Side-chain swaps in a minibinder directed at a DjlA N-terminal domain-containing protein

The target was a co-chaperone DjlA N-terminal domain-containing protein from Burkholderiaceae, possibly represented here by a single domain.

Target sequence: MRHYPSDSPRAAARIVVMSLIADGHIGSVEIEALERRGFYARLGLHAGELHDIVREVCEDLTRASYLTWDDACRLDAHLVQQLAEEVRDVRMRREVLELCEAAVVADGHITCTEAAVLDAVKRAWRMH

Starting minibinder, 81 residues: PSRAEENREFIKQLKRLIKIAEKEYERVLKIYEEKGGKDKALKRRLKRLEKLIEELTMLLNIMKNVLEYILKEEAKEKKNN

The two are predicted to dock like this:
């Protein structure tokens, strides 16, 4: 995964993106739900940065998957914990979790994979 | 380049990578069948390739959805101008 500075807007937003792409489904419903909840303003991003971050995450996951041909390390709990540790500010952590939960339920369903990613983030930050 | 062009280029790259992985899957499958369909190492290789193709296809679908959203927003901006 490429480097984002600790507590940067992009480091926080990447965690939201990871929770949304966990089962391979992100679309206009989820994007619009995040925008209605103030995703850009709450995390300190410019309008349109969400799709840049989604592309960057997908590029990084593609490189990891293709280079190894091994499926063991994609969206696993260790990767999620590593990315979660880049966000240390408690207020920012709460913003991220609220946005993750809002976007994940936007289409009315949460998958087992999405729940596992969200749970890994909560464990890394000791939040329940 | 525009955000739509960047996404189209990455989508093209994903399609190419999937095709390469599919060709490798077919190559290994042929060898597996020629050996009687019982080689456990080749079976594990086939399952890893199947998983890789599945994951790259998931990323491709994500990027197609994001591109659709970008184009929808660009159309709204042109109508307002």
């Amino acid at each position: 995964m490429r480097h984002y500075p600790s507590d940067s807007p992009r480091a926080a937003a990447r965690i939201v993106v990871m929770s949304l792409i966990a089962d391979g489904h992100i679309g206009s419903v989820e994007i619009e739900a995040l925008e209605r909840r103030g995703f850009y303003a709450r995390l300190g991003l410019h309008a349109g940065e969400l799709h840049d971050i989604v592309r960057e995450v997908c590029e990084d996951l593609t490189r990891a998957s293709y280079l190894t041909w091994d499926d063991a390390c994609r969206l696993d709990a260790h990767l999620v914990q590593q990315l979660a540790e880049e966000v240390r500010d408690v207020r920012m952590r709460r913003e991220v979790l609220e946005l993750c939960e809002a976007a994940v339920v936007a289409d009315g369903h949460i998958t087992c994979t999405e729940a596992a990613v969200l749970d890994a983030v909560k464990r890394a930050w000791r939040m329940h | 380049p525009s955000r739509a062009e960047e996404n189209r280029e990455f989508i093209k790259q994903l399609k190419r990578l999937i095709k390469i992985a599919e060709k490798e899957y077919e190559r290994v499958l042929k060898i597996y069948e020629e050996k009687g369909g019982k080689d456990k190492a080749l079976k594990r290789r086939l399952k890893r390739l199947e998983k890789l193709i599945e994951e790259l296809t998931m990323l491709l679908n994500i990027m197609k959805n994001v591109l659709e959203y970008i184009l929808k927003e660009e159309a709204k901006e042109k109508k307002n101008n």

The site centred on a helical stretch of the target from His51 to Tyr66. On one side lay the loop bearing Gly24 and Ile26 and the helix bearing Ser28, Glu32 and Glu35, and on the other lay the loop from Trp69 to Arg74. The binder covered this surface with two helices. Each step introduced one or more swaps into the template, meaning the best design up to that point. All structures and outcomes were computed from predicted models of the interface, and none was measured.

1. The first swap, N7A, replaced an asparagine on the binder's first helix that only grazed target Arg55. Relative to the template, the result was predicted to be an equivalent binder, and it was not kept. Ala7 made no lasting contact, which suggested that the amide had contributed little.

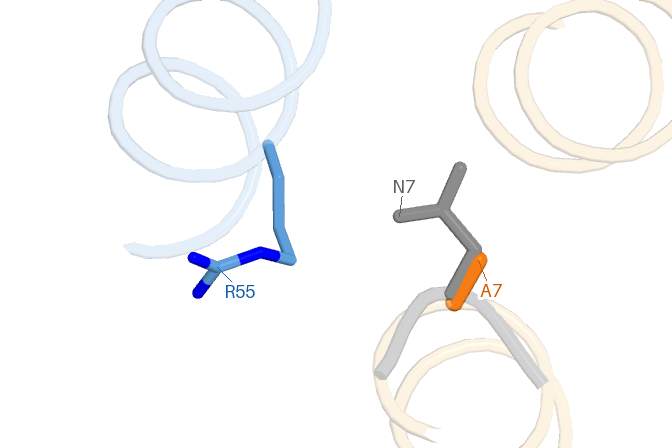
The N7A swap beside target Arg55, with the old side chain in gray, the new one in orange and the target in blue. Throughout, dashed lines are the polar contacts of just the one model drawn; the text follows the consensus of the predictions, so the two can differ.

2. L52G removed a second-helix side chain that rested against target Ser65 and Trp69. The swap left an equally good binder in the prediction, and the template stood. Gly52 scarcely reached either residue, but binder Leu56 now met target Trp69 and may have compensated.

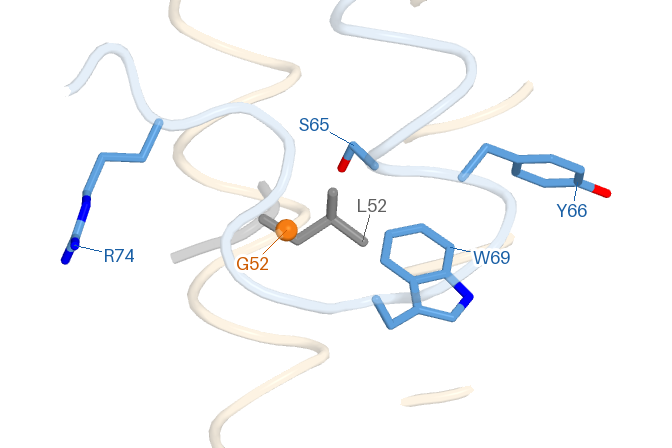
L52G with target Ser65, Tyr66, Trp69 and Arg74.

3. R45K altered a second-helix arginine that had no stable contact with the target. It had no appreciable effect on computed binding and was set aside. Lys45 also stayed clear of the target, consistent with a charge-conserving change outside the interface.

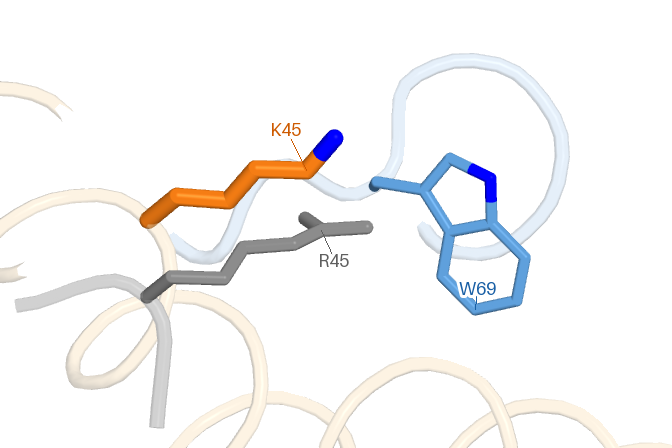
R45K with target Trp69.

4. In N7E/L17A/E55D, the original binder residues lay lightly against target Arg55 (Asn7) and more closely against target Tyr66 (Leu17) and Arg74 (Glu55). Predicted binding of this mutant was diminished, and it was dropped. Glu7 formed a salt bridge with Arg55 and Ala17 still reached Tyr66, but Asp55 only skimmed target Ala72 and Arg74. Shorter side chains at 17 and 55 may have buried less surface, although no single swap could be blamed.

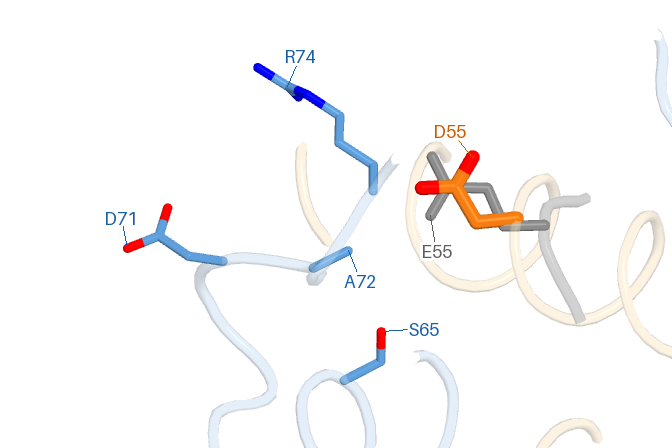
E55D with target Ser65, Asp71, Ala72 and Arg74.

5. E55I put a branched hydrocarbon in place of the second-helix glutamate lying against target Arg74. It seemed to help binding in the model and became the template. Ile55 settled against target Ala72, while binder Arg48 gained a salt bridge to target Asp70 and binder Ile62 reached target Cys58. A nonpolar group probably suited this spot because it cost less to bury than a carboxylate and brought no negative charge near the loop's aspartates.

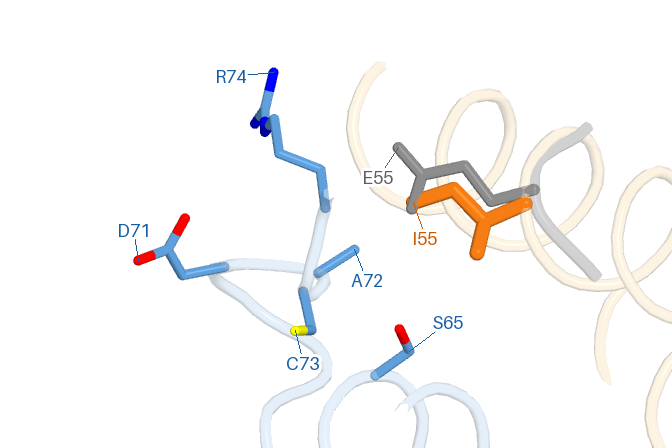
E55I with target Ser65, Asp71, Ala72, Cys73 and Arg74.

6. L52F enlarged the binder leucine that contacted target Ser65 and Trp69. Compared with the template, it made a poorer predicted binder and was discarded. Phe52 kept both partners, but binder Leu14 and Leu56 lost their hold on target Thr62. Since glycine had been tolerated here, the likely problem was a rigid ring displacing the neighbouring packing.

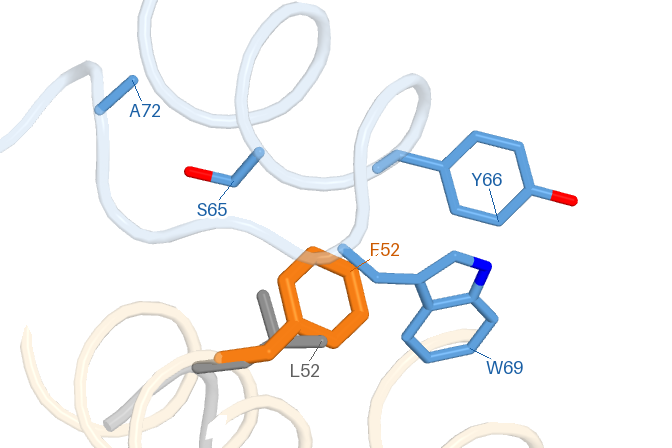
L52F with target Ser65, Tyr66, Trp69 and Ala72.

7. F10S/L17M/L52Y changed binder Phe10, which covered target Cys58, Glu59 and Thr62, along with Leu17 on target Tyr66 and Leu52 on target Ser65 and Trp69. These swaps were predicted to leave a far weaker binder and were not retained. Ser10 hydrogen-bonded to Glu59 but gave up the ring's other partners, Met17 shifted to Thr62, and Tyr52 lay against target Leu67, Thr68 and Trp69. Lost nonpolar cover at 10 plausibly compounded the crowding at 52, though the effects were not separated.

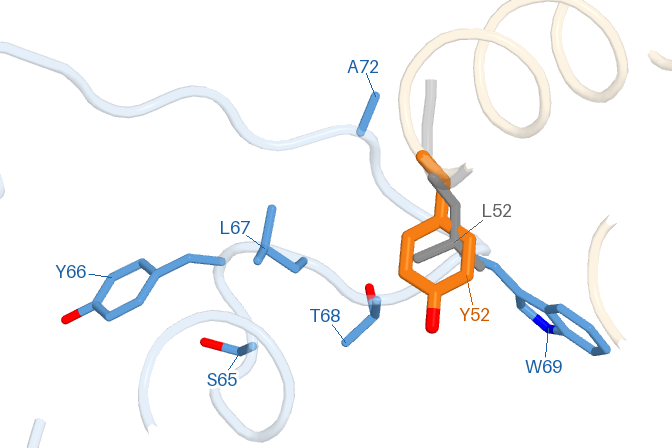
L52Y with target Ser65, Tyr66, Leu67, Thr68, Trp69 and Ala72.

8. E6W replaced a first-helix glutamate that formed a salt bridge with target Arg55 while sitting near the like charge of target Asp52. The swap impaired modelled binding, so the template was unchanged. Trp6 leaned on Arg55 without the charge pairing, and the bridge from binder Arg48 to target Asp70 also disappeared. Either those losses or a poor fit of the large ring among charged residues could have been responsible.

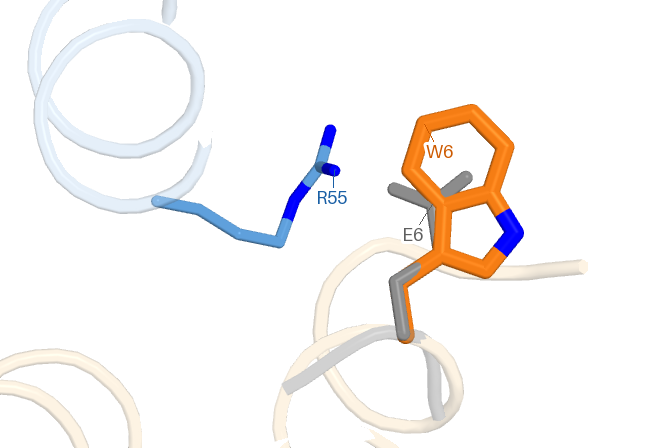
E6W with target Arg55.

9. I55F/K72R/K76R exchanged binder Ile55, which touched target Ala72, and two second-helix lysines without stable contacts in the template. The mutant's predicted binding was enhanced, and all three swaps were carried forward. Phe55 spread across target Leu61, Ser65, Cys73 and Arg74, whereas Arg72 only brushed target Ser28 and Arg76 remained free. The gain came despite loss of the binder Arg48 bridge to target Asp70. Broader burial by the ring seemed the likeliest cause, but the arginines' share was not isolated.

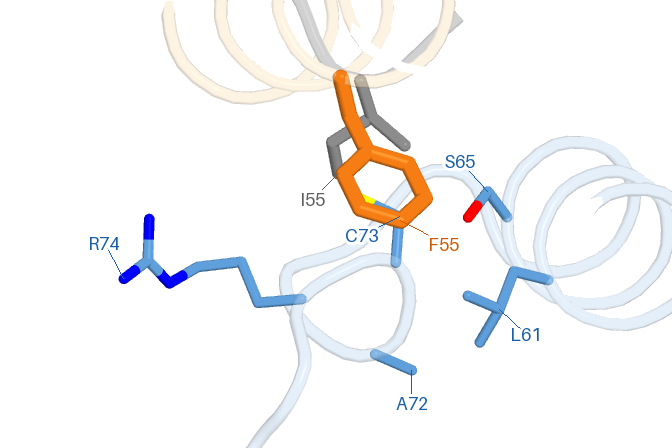
I55F with target Leu61, Ser65, Ala72, Cys73 and Arg74.

10. I20V shortened a first-helix residue at the fringe of target Tyr66. It seemed not to matter for computed binding and was not adopted. Val20 made the same glancing contact, so the missing carbon had probably buried little surface.

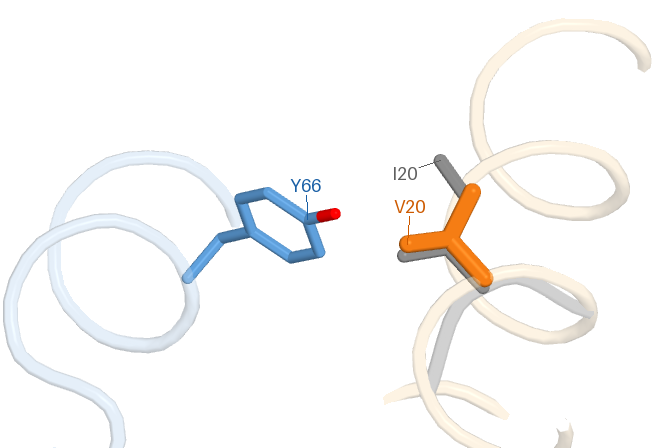
I20V with target Tyr66.

11. Y69H replaced a second-helix tyrosine that lay against target Ser28, Ile31 and His51 and hydrogen-bonded to target Glu35. Predicted affinity improved, and this design became the template. His69 fitted against target Ser28, Ile31 and Glu32 and hydrogen-bonded to His51, while binder Arg72 gained a salt bridge with Glu32. The smaller polar ring may have matched this polar patch better and allowed the arginine to engage.

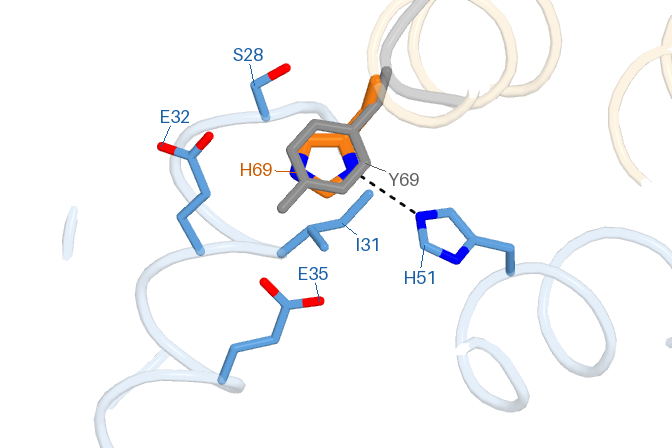
Y69H with target Ser28, Ile31, Glu32, Glu35 and His51.

12. R3F/I20V/L52K altered both binder helices. Arg3 had touched target His51, hydrogen-bonded to the target's Gly48 backbone and paired with its Asp52; Ile20 had grazed target Tyr66; and Leu52 had contacted target Ser65, Tyr66 and Trp69. Relative to the template, this was a poorer binder in the prediction, and it was dropped. Phe3 kept the arginine's neighbours without its polar bonds, Val20 lost touch, and Lys52 retained only Trp69. As I20V alone had been neutral, the cost probably arose at 3, 52 or both.

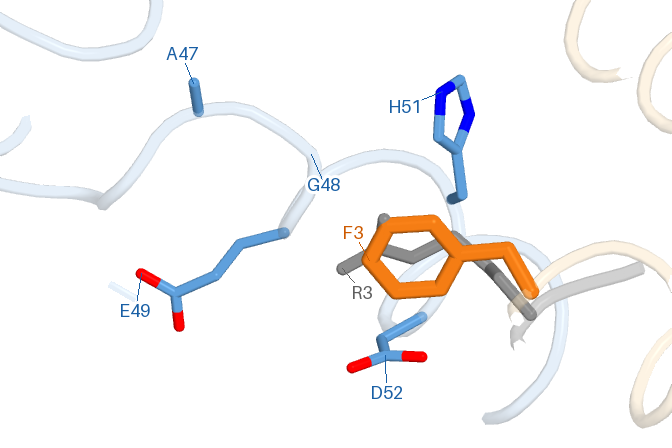
R3F with target Ala47, Gly48, Glu49, His51 and Asp52.

13. I20K placed a long, charged side chain where the binder's isoleucine just reached target Tyr66. The swap was predicted to leave an equally good binder, and the template was retained. Lys20 lay along Tyr66 and hydrogen-bonded to it, but at the rim of an interface such a bond may merely replace one with water.

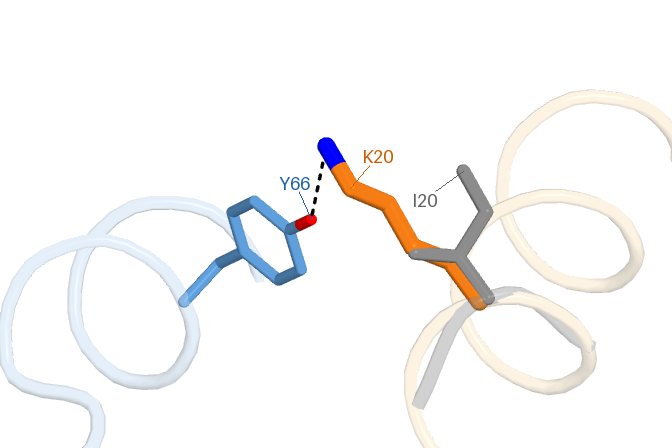
I20K with target Tyr66.

14. N7A was repeated on the current template, where Asn7 still only skirted target Arg55. It had essentially no effect on modelled binding and was not kept. Ala7 remained marginal to Arg55, again implying a minor role. Elsewhere, binder Val66 met target Val54 and binder Arg72 lost its bridge to target Glu32.

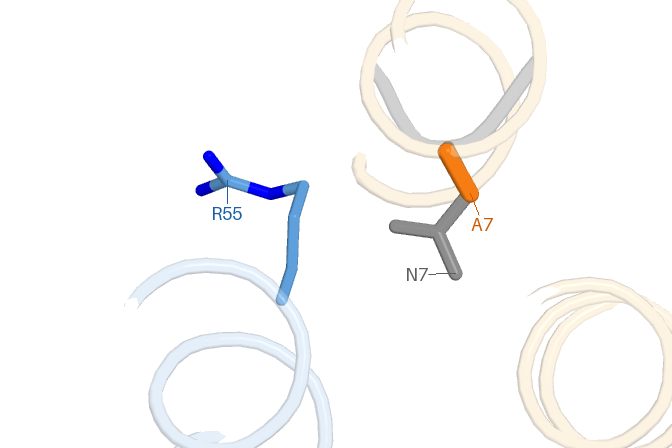
N7A with target Arg55.

15. H69F replaced the binder histidine that hydrogen-bonded to target His51 and nestled against target Ser28, Ile31 and Glu32. The mutant showed diminished predicted binding, so histidine stayed. Phe69 contacted Ser28, Ile31 and His51 without a hydrogen bond, and binder Arg72 no longer paired with Glu32. That pairing had lapsed without penalty in step 14, which pointed instead to the size and polarity of histidine as its advantage.

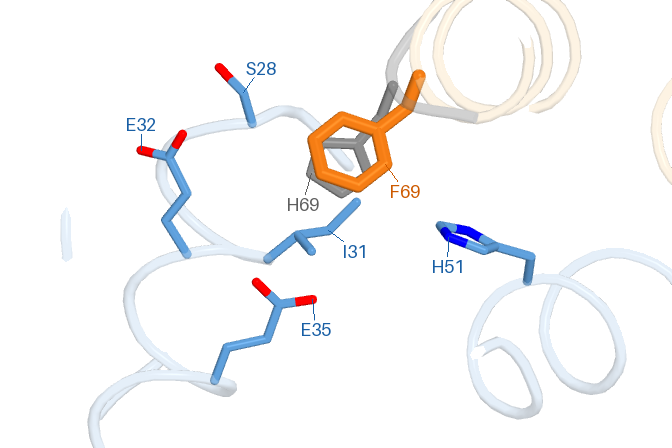
H69F with target Ser28, Ile31, Glu32, Glu35 and His51.

16. R3A/K51Q/R72S removed three positive charges from the binder: Arg3, bonded to target Gly48 and Asp52; Lys51, against target Asp71; and Arg72, bonded to target Ser28 and Glu32. The combination seemed to hurt computed binding and was discarded. Ala3 and Ser72 made no lasting contacts, Gln51 moved to target Cys73, and binder His69 switched its hydrogen bond from target His51 to Ser28. Weaker complementarity to the target's acidic residues was a reasonable explanation for the set as a whole.

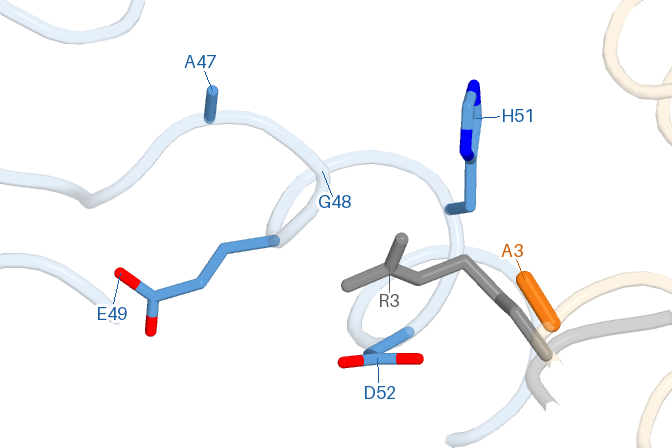
R3A with target Ala47, Gly48, Glu49, His51 and Asp52.

17. A21I/F55W/I62V changed binder Ala21 on target Trp69, Phe55 on target Leu61 and Arg74, and Ile62 on target Ile21, Gly24 and Ile26. Predicted affinity was maintained, and the template stood. Binder Ile21 still met Trp69, Trp55 added target Cys73, Leu75 and a hydrogen bond to Ser65, and Val62 traded target Ile21 for Cys58. Binder Leu14 and Leu59 both parted from target Thr62, so gains and losses may have cancelled.

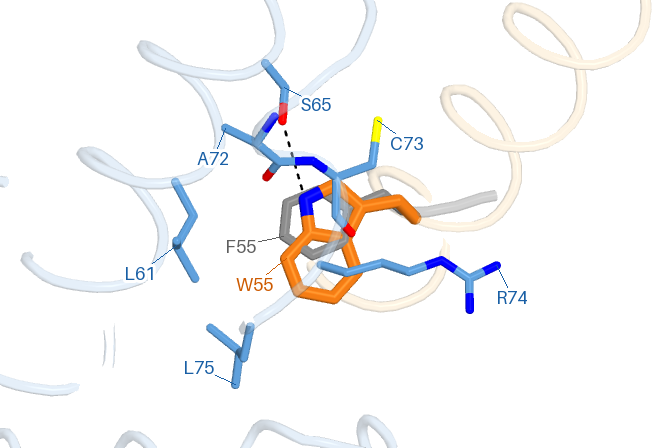
F55W with target Leu61, Ser65, Ala72, Cys73, Arg74 and Leu75.

18. E6K reversed the charge of the binder glutamate that paired with target Arg55 near target Asp52. Against the template, it gave an equivalent predicted binder and was not adopted. Lys6 lay against Arg55 despite their like charges, and relief of the repulsion from Asp52 may have offset the lost salt bridge. That bridge thus appeared dispensable, making tryptophan's bulk or hydrophobicity the likelier fault in step 8.

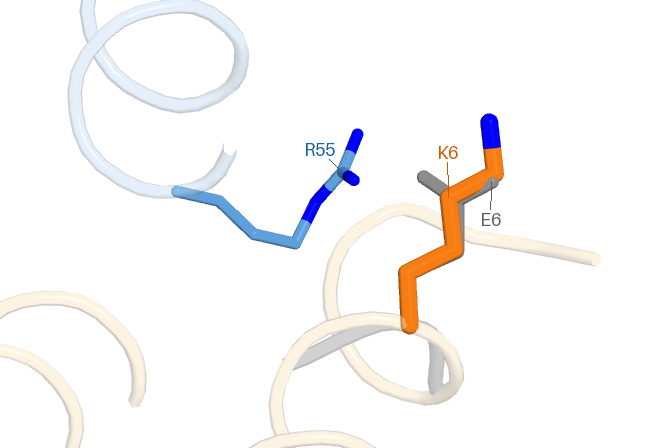
E6K with target Arg55.

The best design overall was the template from step 11. It carried E55F/Y69H/K72R/K76R and was predicted to bind far better than the starting design, with a confidently modelled interface.

Final sequence: PSRAEENREFIKQLKRLIKIAEKEYERVLKIYEEKGGKDKALKRRLKRLEKLIEFLTMLLNIMKNVLEHILREEAREKKNN

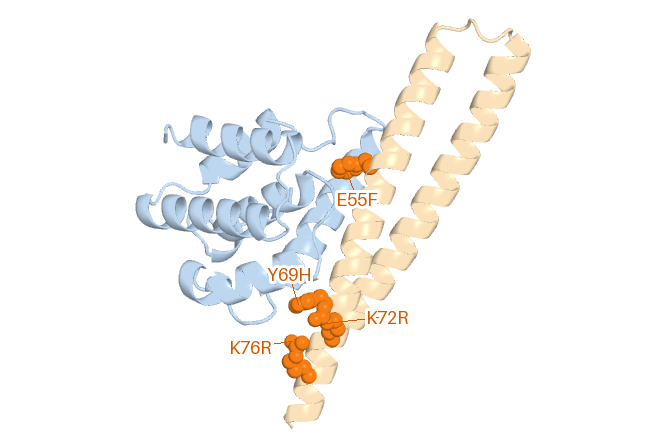
The final complex, with the target in pale blue, the binder in pale orange and the side chains that differ from the start as orange spheres.

Taken together, the predictions favored a nonpolar centre with polar bonds around it. Binder Phe10, Leu14, Leu56, Leu59 and Met63 covered the target helix around Cys58 and Thr62, while binder Ile62 and Asn65 held the loop at target Ile26, though none of these was varied alone. Binder position 55 favored a hydrophobic side chain: isoleucine surpassed glutamate, and phenylalanine, reaching target Leu61 and Arg74, was part of a further gain. At position 69, a histidine able to hydrogen-bond to target His51 was preferred to tyrosine or phenylalanine. Arginines at 3 and 72 complemented target Asp52 and Glu32, although their support came only from combined swaps and the Glu32 bridge could lapse without cost.

Binder positions 7, 20 and 45 tolerated the single swaps tried, and position 6 accepted either charge. The predictions disfavored aromatic bulk at 52 and tryptophan at 6, as well as combinations that stripped away the Phe10 ring, removed Arg3, or shortened the side chains at 17 and 55.